Q: The target is chorismate mutase from Actinomycetes, possibly a single domain of it.

Target sequence: MSHQATTEAAPTVSNPPLPDLTALRHEIDHLDAEILRLVQRRTAVSQAIGRARRAAGGPRVVHGREMAVLERYRSLGPEGRELAMLLLRLGRGRLGH

The starting design is an 88-residue minibinder: NKKEEILDYGSFEDFNFEKIELSDFIYVLKKLIESKDLSKYNPKIQKYFLFLAELYVEELEEYGEEEFTEEELEYIRLLIEFKKKVSQ

The two are predicted to dock like this:
């Protein structure tokens, strides 16, 4: 029942201190706010691009661009590609309606 | 030739998908649909086609076929066909 009962070493001289859990939670809250802001901005920009492209008579299907986005998020693994899919859906304006 | 390159095993690290024309994606997708052994081809591009099939099924249902060109409709229908093939 101790914190970190996984035999994480009691101190050797070089052992770093455990992180302050409260400070880390505060940082997560800030990161989540920044992520939300960036996602909202990306969504707005993507939708504006789509409108401009359609107004200029351009195609609705830009699979090369969409595959580039999927590839960009590959470093986050399977969850990263799922995240990329959500961002693409948001940018097309149909998710959450 | 870039369309054959998409099918080959390898990293897409320096690959510029934005320079690939829709007709090249259609060619690649037809090769995958015709294949009797999908393990011969890059699994990453196959996964990307499956992800994009989900997006375009949703868009087609929401906006209807009249919002797409004939080439775009061909591509979307091939995506759906490929998804069915993989899910058998």
């Amino acid at each position: 029942m101790s914190h970190q009962a996984t035999t994480e070493a009691a101190p050797t001289v070089s052992n770093p201190p455990l992180p302050d859990l409260t400070a880390l939670r505060h940082e997560i809250d800030h990161l989540d706010a920044e992520i939300l802001r960036l996602v909202q901005r990306r969504t707005a920009v993507s939708q504006a691009i789509g409108r401009a492209r359609r107004a200029a008579g351009g195609p609705r299907v830009v699979h090369g661009r969409e595959m580039a986005v999927l590839e960009r998020y590959r470093s986050l693994g399977p969850e990263g590609r799922e995240l990329a899919m959500l961002l693409l859906r948001l940018g097309r304006g149909r998710l959450g309606h | 030739n870039k369309k054959e390159e998409i099918l080959d095993y390898g990293s897409f690290e320096d690959f510029n998908f934005e320079k690939i024309e829709l007709s090249d994606f259609i060619y690649v997708l037809k090769k995958l649909i015709e294949s009797k052994d999908l393990s011969k081809y890059n699994p990453k591009i196959q996964k990307y086609f499956l992800f994009l099939a989900e997006l375009y099924v949703e868009e087609l249902e929401e906006y209807g076929e009249e919002e797409f060109t004939e080439e775009e409709l061909e591509y979307i229908r091939l995506l759906i066909e490929f998804k069915k093939k993989v899910s058998q």

What is the site like?

A: It is mostly helical, with the target's nonpolar Met67, Leu70 and Met85 lying among Glu66, Glu71 and many arginines. The binder meets it mainly through helix 3. All structures and binding outcomes here are computed rather than measured.

Q: What does L52R/Y63E do in that helix?

A: This mutant is expected to be a weaker binder than the start. The binder's Leu52 sits against the target's His63, Glu66, Met67 and Leu70, and its Tyr63 hydrogen-bonds to the target's Arg94. With both replaced, no reliable complex is predicted. Burying a charge at 52 may be costly, but neither change is isolated.

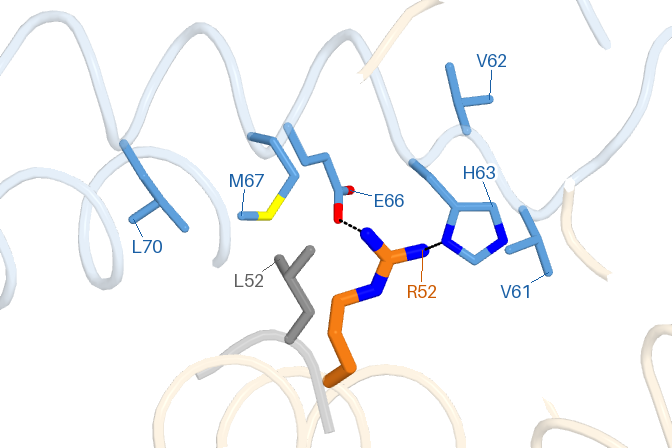
L52R, with the old side chain gray, the new one orange, and target residues including His63, Glu66, Met67 and Leu70 blue. In every panel, a dashed line is a polar contact in that particular model; the description keeps to bonds found in a majority of the models.

Q: And F49V, also in helix 3?

A: It is expected to reduce affinity. Phe49 rests on the target's Met67, and the valine mutant cannot be placed with confidence. Valine may be too short to cover the methionine.

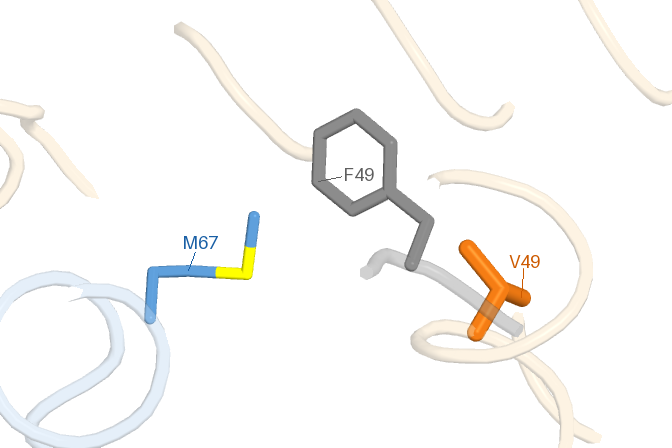
F49V beside the target's Met67.

Q: What about L52F?

A: Expected affinity is about the same, so leucine stays. Phenylalanine touches the same target residues, suggesting that this spot accepts either hydrophobic shape.

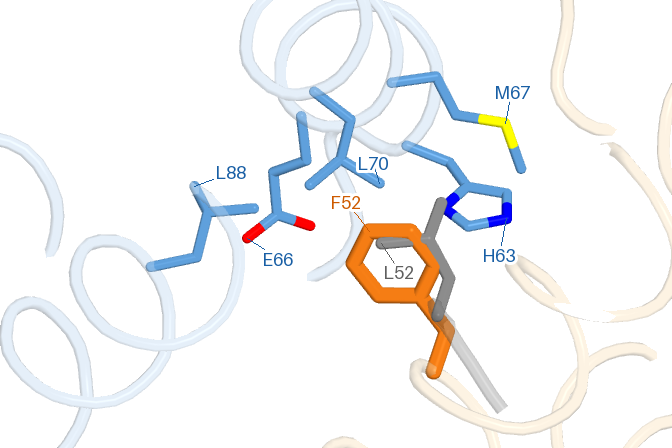
L52F among the target's His63, Glu66, Met67, Leu70 and Leu88.

Q: How does Y48R fare?

A: A weaker binder is expected. Tyr48, in helix 3, lies across the target's Met67, Leu70 and Glu71 and hydrogen-bonds to that glutamate. Arginine could in principle pair with Glu71, yet the predicted binding arrangement becomes uncertain, perhaps because the ring's packing is lost.

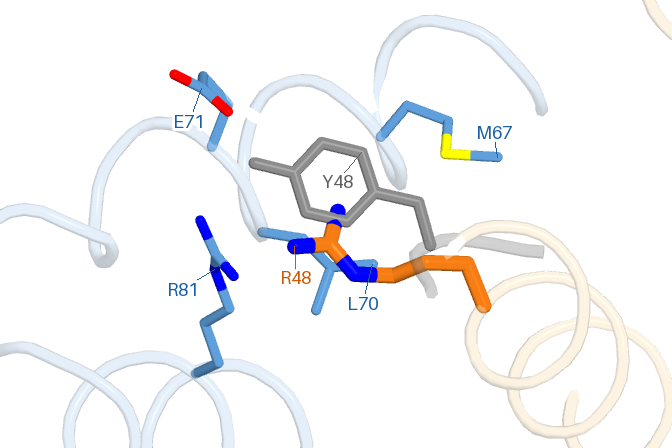
Y48R with the target's Met67, Leu70, Glu71 and Arg81.

Q: What comes of K44N/F51L, in the same helix?

A: The pair is expected to enhance affinity greatly, and it becomes the best design so far. Lys44 forms a salt bridge with the target's Glu71 but also sits near the positive Arg74, which the neutral Asn44 only grazes. Leu51 keeps phenylalanine's contacts with the target's Arg81 and Met85, though here not with Leu70. Relief of charge repulsion or an easier fit at 51 could explain the gain, and the credit cannot be divided.

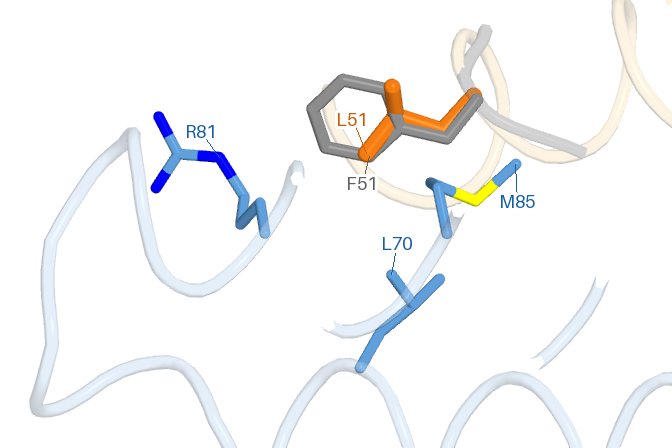
F51L near the target's Leu70, Arg81 and Met85.

Q: On that background, what does Y48L do?

A: It is expected to reduce affinity. Leucine still touches the target's Met67 and Leu70 but loses the packing and hydrogen bond with Glu71. The binder's Asn44 picks up a bond to that glutamate, apparently without making up the loss.

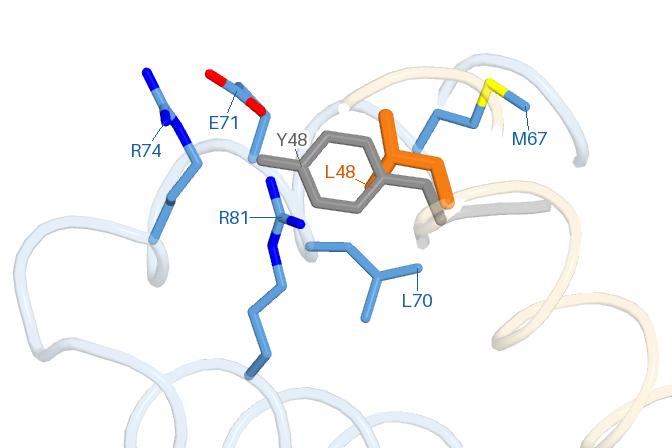
Y48L with the target's Met67, Leu70, Glu71, Arg74 and Arg81.

Q: And F17M/E62V?

A: This is expected to be a weaker binder than the best design so far. Phe17, in a binder loop, spans the target's Gly64, Met67, Ala68 and Glu71, while methionine reaches only Gly64 and Met67. In helix 3, Val62 touches the target's Arg94 but cannot form glutamate's salt bridge with it. Either loss could matter.

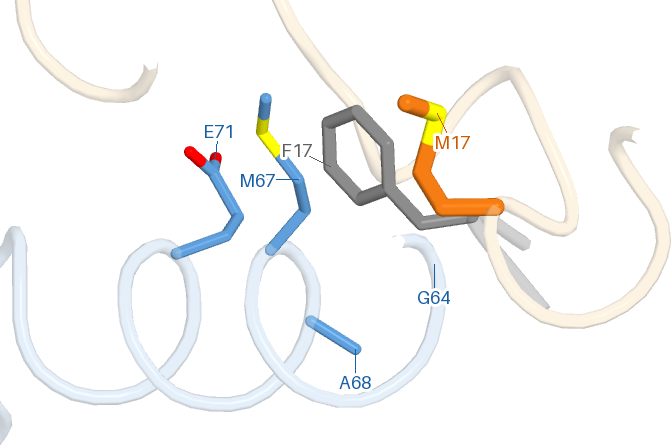
F17M beside the target's Gly64, Met67, Ala68 and Glu71.

Q: What happens with K47E/E59F?

A: A stronger binder is expected, and both helix 3 changes are carried forward. Lys47 faces a like charge in the target's Arg81, whereas Glu47 forms a salt bridge with it. Phe59 gives up salt bridges to the target's Arg92 and Arg94 but still leans on Arg92. The charge reversal is a plausible contributor, although it is not tested alone.

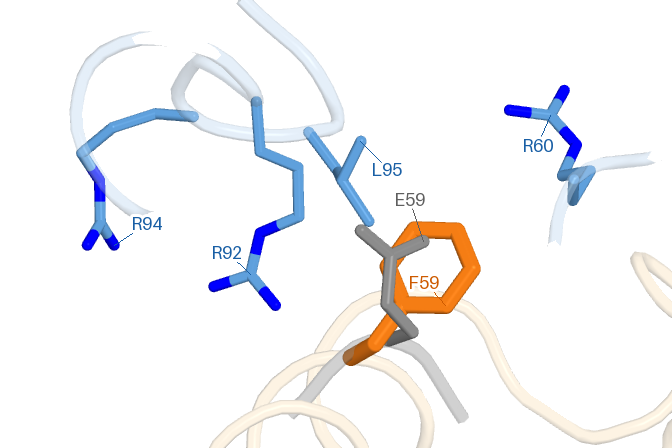
E59F with the target's Arg60, Arg92, Arg94 and Leu95.

Q: How does Y48Q/L51V compare with that design?

A: It is expected to be a much weaker binder. Gln48 retains contact with the target's Met67 and Leu70 and the hydrogen bond to Glu71, losing only the packing on Glu71. Val51 keeps the target's Arg81 and Met85 and adds Leu70. These contacts hardly explain so large a drop. The missing ring or valine's poor helix propensity may contribute.

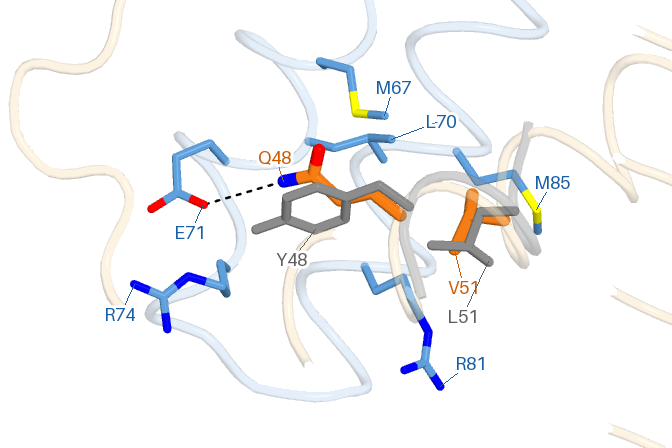
Y48Q/L51V with target residues including Met67, Leu70, Glu71, Arg81 and Met85.

Q: What about F12I/F25P, outside helix 3?

A: Together they are expected to reduce affinity. The binder's loop residue Phe12 touches the target's Glu71, while isoleucine finds no lasting partner. Phe25, in helix 2, covers the target's His63, Gly64 and Met67, but proline keeps only His63. The binder also shifts, and its Phe17 leaves Gly64 and Met67. Proline may distort the helix, though both rings are lost at once.

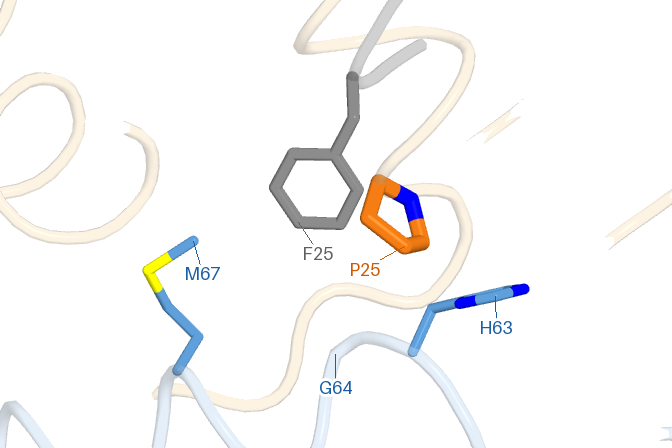
F25P near the target's His63, Gly64 and Met67.

Q: And L51F/Y56V?

A: A far weaker binder is expected. Leu51 contacts the target's Arg81 and Met85, while Tyr56, further along helix 3, touches the target's Val61 and hydrogen-bonds to Glu66. The mutant yields no trustworthy complex to inspect. Valine cannot make that bond, and restored bulk at 51 may add to the cost.

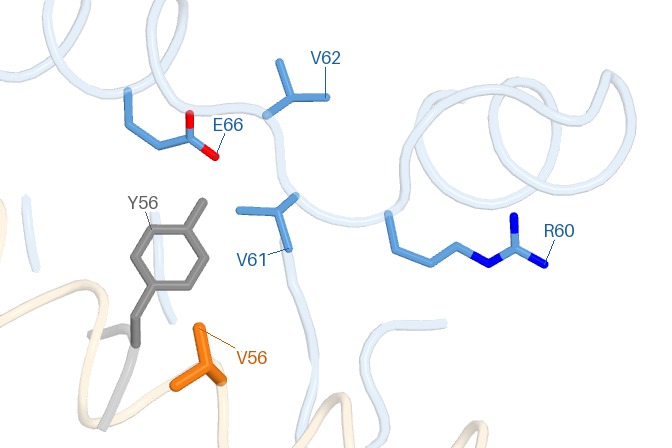
Y56V with the target's Arg60, Val61, Val62 and Glu66.

Q: What does E18D do?

A: It is expected to leave affinity essentially unchanged and is not kept. This binder loop position loses its packing on the target's Arg65 but preserves the salt bridge, so charge may matter more than length.

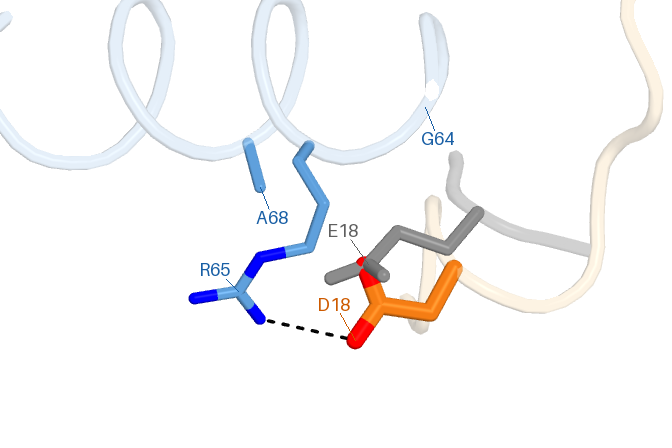
E18D beside the target's Gly64, Arg65 and Ala68.

Q: And F59S?

A: The mutant is expected to bind about equally well, and Phe59 stays. The ring lies against the target's Arg92, which serine scarcely reaches. That packing therefore seems to add little.

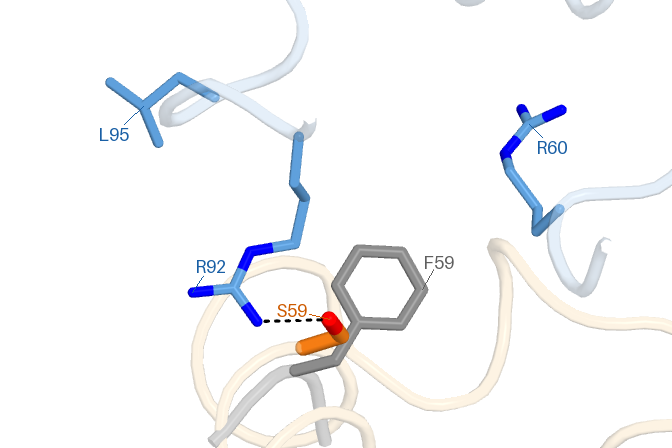
F59S with the target's Arg60, Arg92 and Leu95.

Q: How about N44D?

A: No real difference in affinity is expected, so asparagine remains. Both residues contact the target's Arg74, and aspartate adds a salt bridge. The cost of stripping water from the charges may offset their attraction.

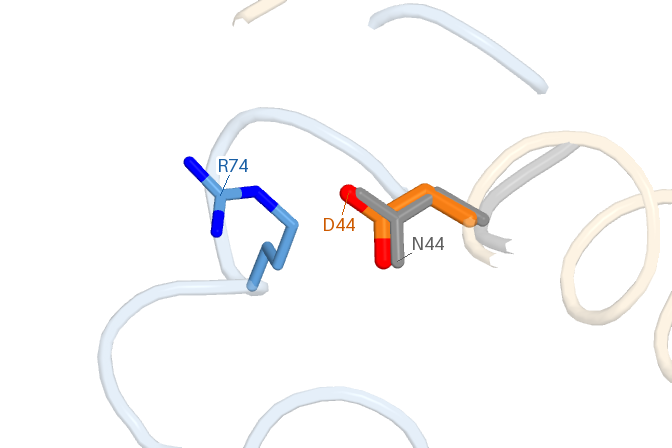
N44D beside the target's Arg74.

Q: What is the effect of Y56N?

A: It is expected to enhance affinity and joins the best design so far. Asparagine gives up tyrosine's packing on the target's Val61 and Glu66 but keeps the hydrogen bond to Glu66, and the binder's Leu55 now touches that glutamate too. A compact hydrogen-bond donor may let the helix settle more comfortably.

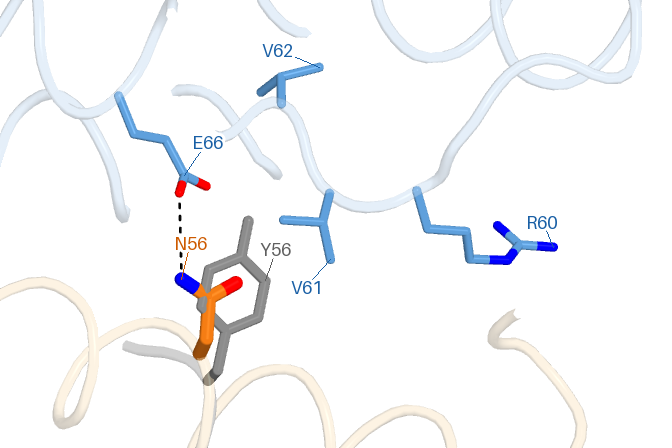
Y56N with the target's Arg60, Val61, Val62 and Glu66.

Q: And N44Y?

A: A comparable binder is expected, and the change is not adopted. In the current model, Asn44 touches and hydrogen-bonds to the target's Arg74, whereas tyrosine only touches it. The binder's Glu47 and Tyr48 also lose their polar links to Arg74, suggesting that those bonds contribute little overall.

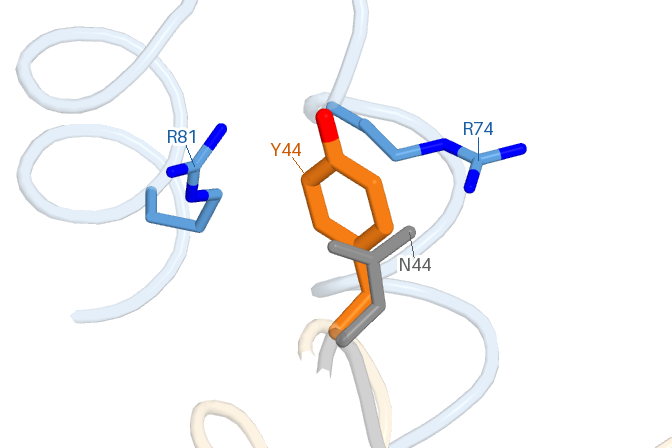
N44Y near the target's Arg74 and Arg81.

Q: Which design is best overall?

A: The one carrying K44N/K47E/F51L/Y56N/E59F. It has a confidently predicted interface and is expected to be a far stronger binder than the start.

Its sequence is: NKKEEILDYGSFEDFNFEKIELSDFIYVLKKLIESKDLSKYNPNIQEYFLLLAELNVEFLEEYGEEEFTEEELEYIRLLIEFKKKVSQ

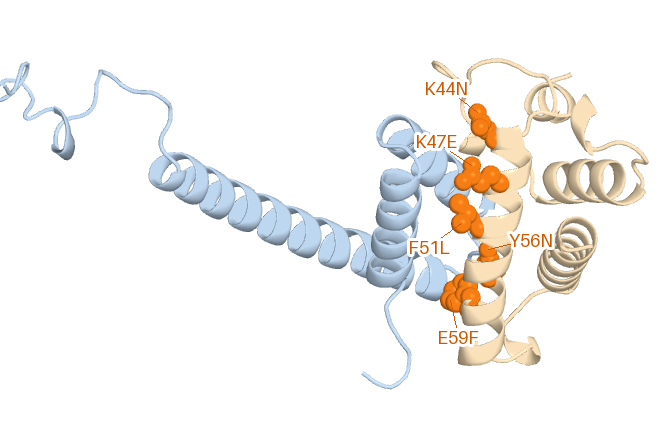
The whole final complex, with the target pale blue, the binder pale orange and side chains that differ from the start as orange spheres.

Q: So what does this target want from a binder?

A: The predictions favor hydrophobic cover around the target's Met67 and Leu70. On the binder, that means Tyr48, which also bonds to the target's Glu71, along with Phe49 and either leucine or phenylalanine at 52. Leu51 and the phenylalanines at 12, 17 and 25 also look useful, though they are tested only in paired changes.

Around that core, the predictions favor a small hydrogen-bond donor at binder position 56 for the target's Glu66, and acidic residues facing its arginines, such as 47 toward Arg81 and 18 toward Arg65. An extra salt bridge does not always help, and binder positions 44 and 59 accept quite different side chains. The models argue against arginine in the core and against replacing the rings at 48 and 49. Less certainly, they disfavor proline in helix 2 and lysines beside the target's arginines.